Editing a minibinder against a Pedobacter SRPBCC protein

A helical tyrosine, with methionines and glutamates for neighbours, marks this site on the target, an SRPBCC family protein from an unclassified Pedobacter. All structures and binding outcomes here are computer predictions, not measurements.

Target sequence: MKTVESIKRTLTLNAPKEKVWEVLTKDEYTREWYKEFSEGSHAKSDWREGSKITFQDLSGQGIIGVITVLQPHEHLEFRYNGILNKGVEDFESEEAVAVKGFKELYLIKETDGVCTLKIESDMNEEYVQMMEEAWDRALKVLKTLAEG

Starting 78-residue binder: FPFYLFLSEEARKAFRALFKKLKEIFRTYVELGVDDAELFKALRRVIREDAKRLRSLGVKLSKNYAKSILKYFRRRRR

Here is the predicted structure of the unmutated complex.
Amino acid sequence: MKTVESIKRTLTLNAPKEKVWEVLTKDEYTREWYKEFSEGSHAKSDWREGSKITFQDLSGQGIIGVITVLQPHEHLEFRYNGILNKGVEDFESEEAVAVKGFKELYLIKETDGVCTLKIESDMNEEYVQMMEEAWDRALKVLKTLAEG
Amino acid sequence: FPFYLFLSEEARKAFRALFKKLKEIFRTYVELGVDDAELFKALRRVIREDAKRLRSLGVKLSKNYAKSILKYFRRRRR
Repeated sequence: MKTVESIKRTLTLNAPKEKVWEVLTKDEYTREWYKEFSEGSHAKSDWREGSKITFQDLSGQGIIGVITVLQPHEHLEFRYNGILNKGVEDFESEEAVAVKGFKELYLIKETDGVCTLKIESDMNEEYVQMMEEAWDRALKVLKTLAEG
Repeated sequence: FPFYLFLSEEARKAFRALFKKLKEIFRTYVELGVDDAELFKALRRVIREDAKRLRSLGVKLSKNYAKSILKYFRRRRR
């Protein structure tokens, strides 16, 4: 049985929820904070609830999922179901199965012109500590983009 | 994002091997009653030994990784 852990973060952002949403979903912004995870990281999707989304880097490695919740300015959620290996989709290998169903959650709540952004990202336990610092670096960039 | 899936299979295997070594060191040192300073030093040494290989495979470990993993192992101890 695979052990699943979640990275959880809450940010206070001095920005309107519309801007926070843009930073989470628009390519010009996501490329800036995604690169803290891997160089050239970017999303490909039509950004509709139920649609496929992929995230890949310069090497063609990546992850595949579905947008399970898309409520503009409030709630964005993905569920992963596969990986990309040098551009080739893989839904059946041990690695692909290991991430099936993993959640990525973004919740925005605005009060008095200030947003709280809650983030949860599932991952296999052995990688959590490696990924936490990448998330912290990425979230610093995200905050700068949102507040700029 | 489980961005570790962006790593090659070789990189992922190397990192899993490191994680397993650190977990075993933790378990052994705690069982023998070795103090935290010596445990931390041992973890840092093993991480340093693997760091060059991991970097060549695209894995860059934080200088805080040893502290993070020790905190994680202690939290999971029962």

The binder initially lays its N-terminal loop across that tyrosine, Y127, and hydrophobic target residues including F37, F55 and M131. Its first and third helices meet the target around E125 to M130. Each design edits the reference, meaning the best binder so far, and is compared with it.

1. Q: Do F6D and R12W reduce how well the binder holds onto the target?
A: Yes, the predicted hold is greatly reduced. In the reference, loop residue F6 rests against target F55, G62 and I63, while R12 in helix 1 forms a salt bridge with target E95. The edited binder cannot be placed reliably, so blaming the lost ring or lost positive charge is only inference.

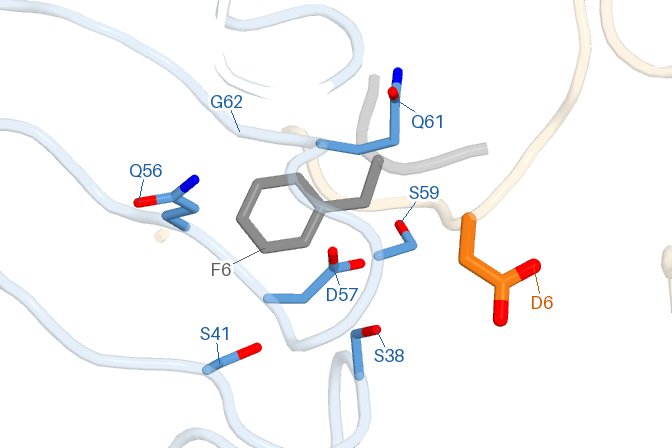
F6D near target S38, Q56 and G62, with the old side chain gray, the new orange and target residues blue. Throughout, dashed lines are the polar contacts of just the one model drawn; the description keeps to bonds found in a majority of the models.

2. Q: Is binding worse or better with Y4P and L5Y?
A: Better, as predicted, and this becomes the reference. In the loop, P4 keeps contact with target M123, Y127 and M131 but gives up hydrogen bonding to N124. Binder Y5 takes over that partner and adds a backbone hydrogen bond to target G62. Proline may also stiffen the loop, though neither edit can be credited alone.

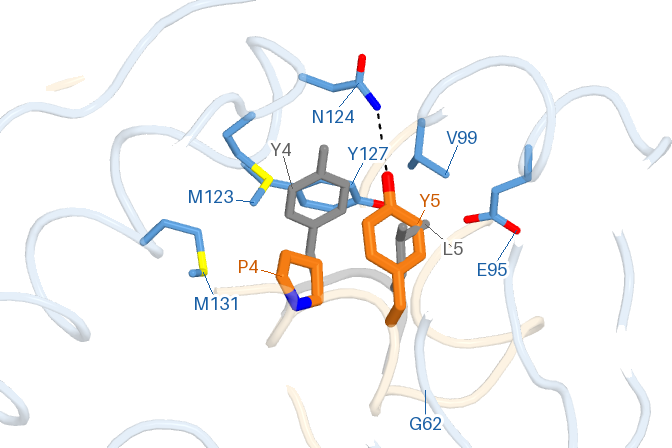
Y4P and L5Y among target G62, M123, N124 and Y127.

3. Q: How is the thermodynamic favourability of binding affected by R12Y and F19Y?
A: It is predicted to fall sharply. In helix 1, Y12 still touches target E95 but cannot form the salt bridge, while Y19 gains a hydrogen bond to target E125. Binder R16 also loses its bridge to E95, so weaker charge pairing may outweigh the gain.

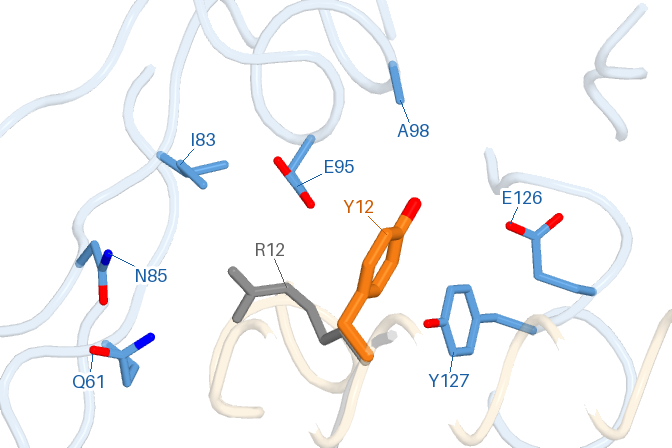
R12Y beside target E95 and Y127.

4. Q: Do R12K and S62M loosen the binder's hold?
A: No, the modelled hold is about the same, and the reference stays. Lysine preserves the salt bridge to target E95, suggesting that either positive side chain serves. Binder loop position 62 trades a hydrogen bond to target E133 for packing against Q129 and E133.

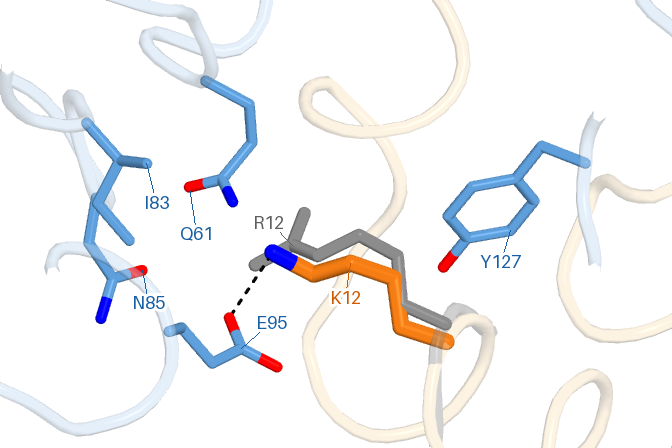
R12K near target Q61, E95 and Y127.

5. Q: Is binding worse or better with Y5K and S62E?
A: Worse, by prediction. Binder Y5 lies against target I63, I83 and V99 and bonds to N124, whereas K5 meets only G62. Binder E62 replaces a hydrogen bond with a negative charge near target E133. Lost packing and repulsion could both contribute.

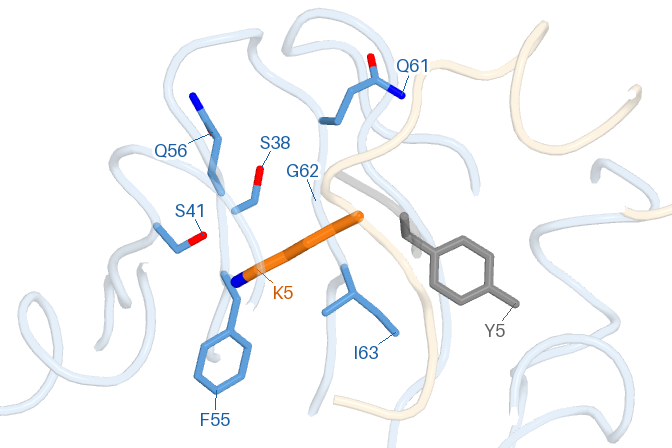
Y5K near target Q61, G62 and I63.

6. Q: How do F6E and S62A affect the favourability of binding?
A: Computed favourability goes down. The binder's F6 ring reaches target S38, S41, F55, Q56 and G62, but glutamate keeps only S38, perhaps because a charge is costly to shield from water. Binder A62 also lacks the hydroxyl that bonds to target E133.

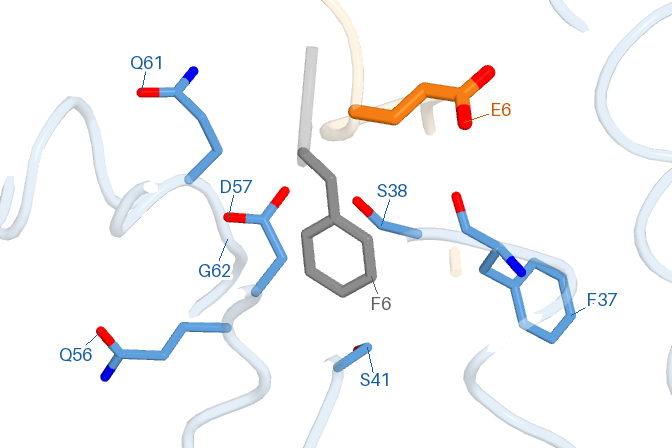
F6E near target S38, S41 and G62.

7. Q: Do F1L and R16E reduce the hold on the target?
A: No, the predicted hold becomes firmer, and both edits enter the reference. At the binder's tip, L1 still sits against target Y34, F37 and F55. In helix 1, E16 exchanges a salt bridge with target E95 for one with K2 and hydrogen-bonds to Y127. These links may outweigh its closeness to the negative target E126.

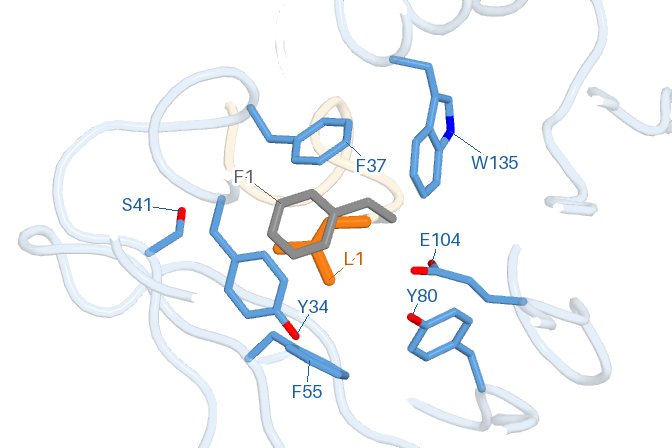
F1L among target Y34, F37 and F55.

8. Q: Is binding worse or better with F15E and I69T?
A: Far worse, in the prediction. In helix 1, E15 puts a charge where a ring covered target Y127 and M130, probably a poor match for their nonpolar surfaces. In helix 3, the smaller T69 only grazes target Q129, which isoleucine packed against.

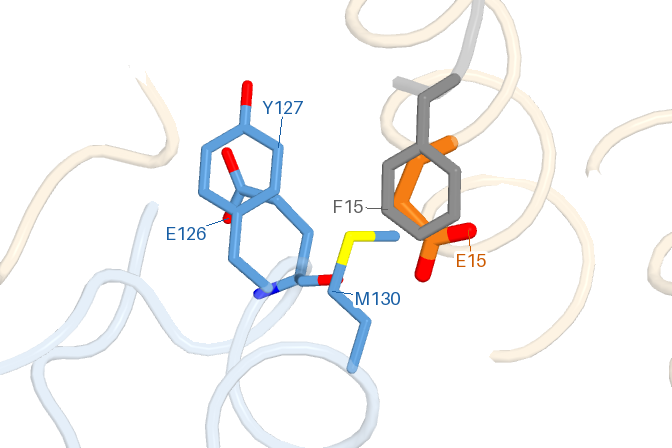
F15E beside target E126, Y127 and M130.

9. Q: What do F3L and V59L do to the favourability of binding?
A: It is essentially unaffected in the model, so neither is kept. Loop residue L3 retains target F37, M130 and M131, and binder L59 makes fuller contact with M130. The binder's R12 salt bridge and Y5 hydrogen bond to target N124 both disappear, suggesting neither is indispensable.

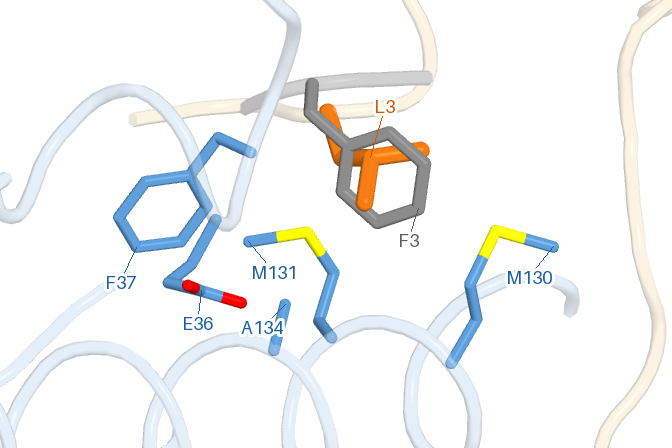
F3L among target F37, M130, M131 and A134.

10. Q: Do E16Y and K23N weaken the binder's hold?
A: No, the expected hold is about the same, and the reference stands. These helix 1 edits remove salt bridges to target K2 and E125. Binder Y16 leans on target E126 and binder R76 switches from target E5 to E125, which may compensate.

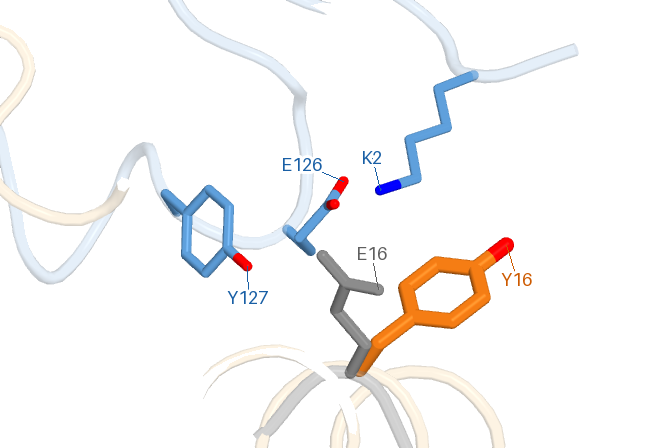
E16Y near target K2, E126 and Y127.

11. Q: Is binding worse or better with F3V and R12W?
A: Predicted binding is far worse. Where binder F3 fits among target F37, M130, M131 and A134, valine scarcely reaches M131 and seems too short. Binder W12 touches target Y127 but loses E95, so the cost may be shared.

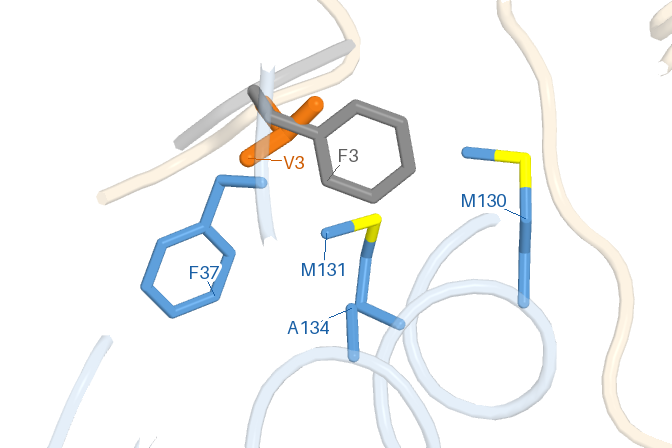
F3V near target F37, M130 and M131.

12. Q: How is the favourability of binding affected by P4F and Y72F?
A: It is computed to go down. Loop residue F4 loses proline's contact with target M131. In helix 3, F72 keeps its packing but has no hydroxyl for hydrogen bonds to target E5 and E125. Either loss could matter.

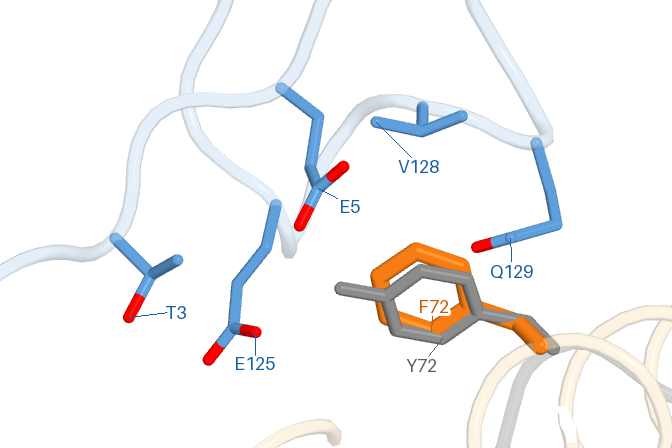
Y72F beside target E5, E125 and Q129.

13. Q: Do P4L and R76Y reduce the hold on the target?
A: Yes, the modelled hold is reduced. Binder L4 keeps target M123 but loses Y127 and M131, perhaps because the loop changes shape. In helix 3, Y76 only brushes target E5, where arginine made a salt bridge.

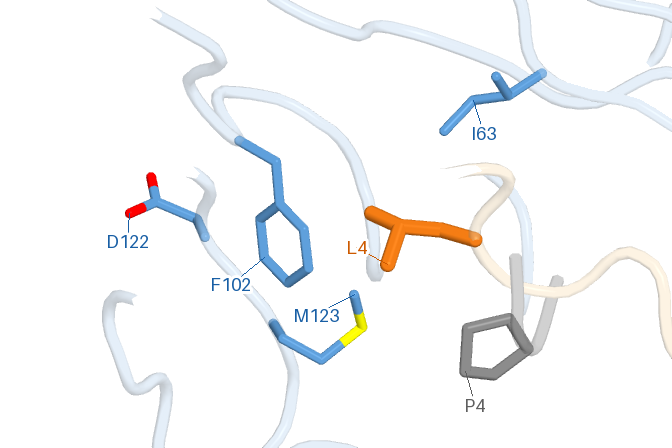
P4L near target I63, F102 and M123, with the old binder laid onto the new pose.

14. Q: Is binding worse or better with F15N and F19E?
A: Far worse, as predicted. These helix 1 rings together cover target E125, E126, Y127 and M130. No dependable pose emerges after the edits, so lost packing and repulsion between acids are plausible explanations only.

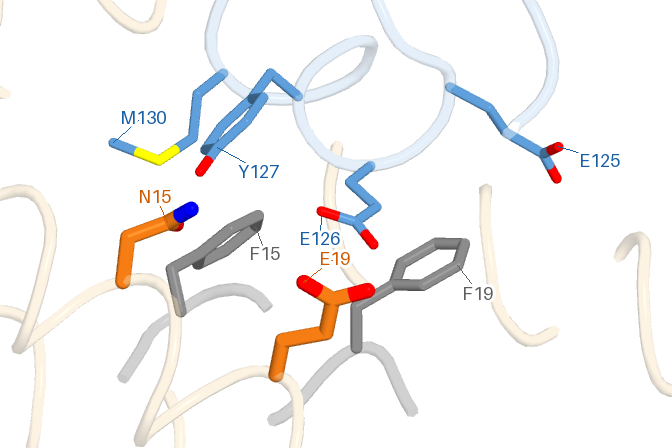
F15N and F19E with target E125, E126, Y127 and M130.

15. Q: How do F3D and P4M affect the thermodynamic favourability of binding?
A: It is predicted to go down. Binder D3 brings a charge against target F37 and M131 and loses M130 and A134, while binder M4 loses M131. The loop probably covers this hydrophobic patch less well.

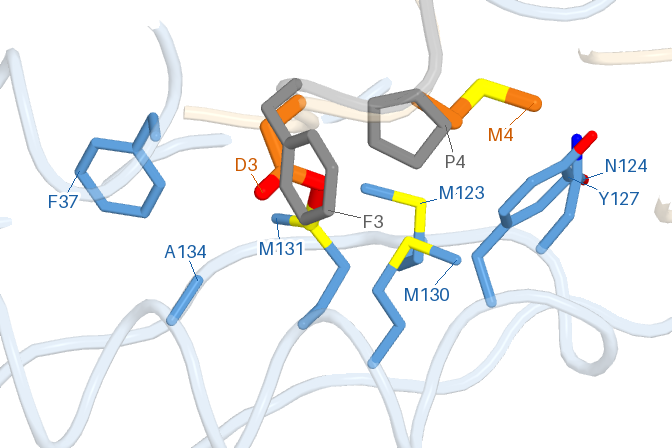
F3D and P4M among target F37, M123, Y127 and M131.

16. Q: Do L1F and F6L loosen the binder's hold?
A: No, the predicted hold becomes firmer, and this is the new reference. The restored F1 adds target S41 and Y80 to leucine's contacts. Binder L6 gives up target S38 and F55 to D57, keeps Q61 and G62, and gains I63. The loop may settle better as a whole, but the edits' shares cannot be separated.

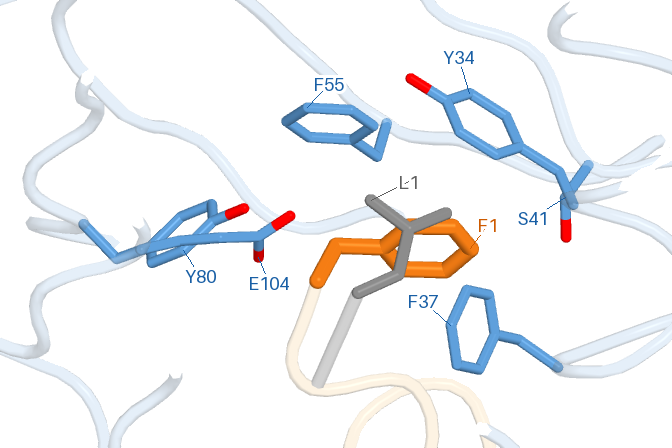
L1F among target Y34, F37, S41, F55 and Y80.

17. Q: Is binding worse or better with Y5H and S68T?
A: Far worse, in the model. Binder H5 touches target I83 and V99 but loses A98, Y127 and the hydrogen bond to N124, while binder F1 and P2 both lose target Y80. In helix 3, T68 meets target Q129 as serine did, so the loop seems the likelier cause.

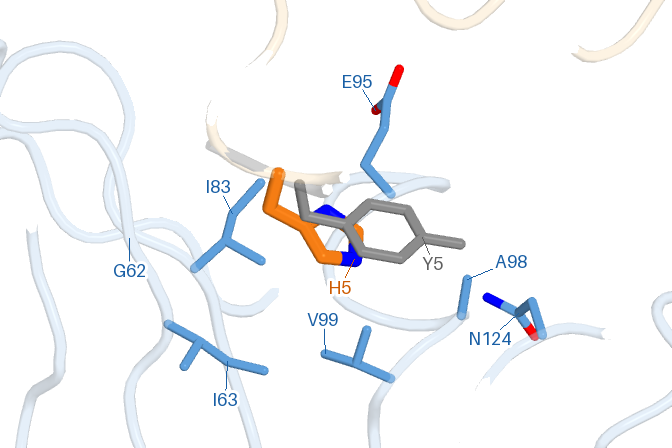
Y5H near target I83, A98, V99 and N124.

The best binder is design 16, which is predicted to bind far better than the start. It carries Y4P, L5Y, F6L and R16E, with position 1 back to phenylalanine.

Final sequence: FPFPYLLSEEARKAFEALFKKLKEIFRTYVELGVDDAELFKALRRVIREDAKRLRSLGVKLSKNYAKSILKYFRRRRR

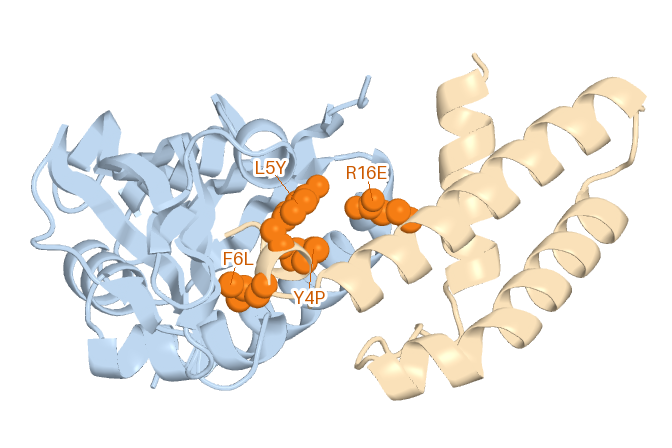
The final complex, with the target pale blue, the binder pale orange and side chains that differ from the start as orange spheres.

What does this target want from a binder? Because the edits come in pairs, preferences at single positions are inferred. The predictions favour a largely hydrophobic N-terminal loop: phenylalanine or leucine at position 1 against target Y34, F37 and F55, either of those at 3 against the target's methionines, proline at 4, tyrosine at 5 near target V99 and N124, and leucine or phenylalanine at 6.

On the helices, they favour arginine or lysine at 12 facing target E95, and keeping phenylalanine at 15 and 19. The best binder also retains I69 against target Q129, and Y72 and R76 as polar partners for target glutamates. Binder positions 16 and 23 appear more forgiving. The predictions argue against acids at 3, 6, 15 or 19, valine at 3, bulky replacements for proline at 4, lysine or histidine at 5, and aromatic side chains at 12.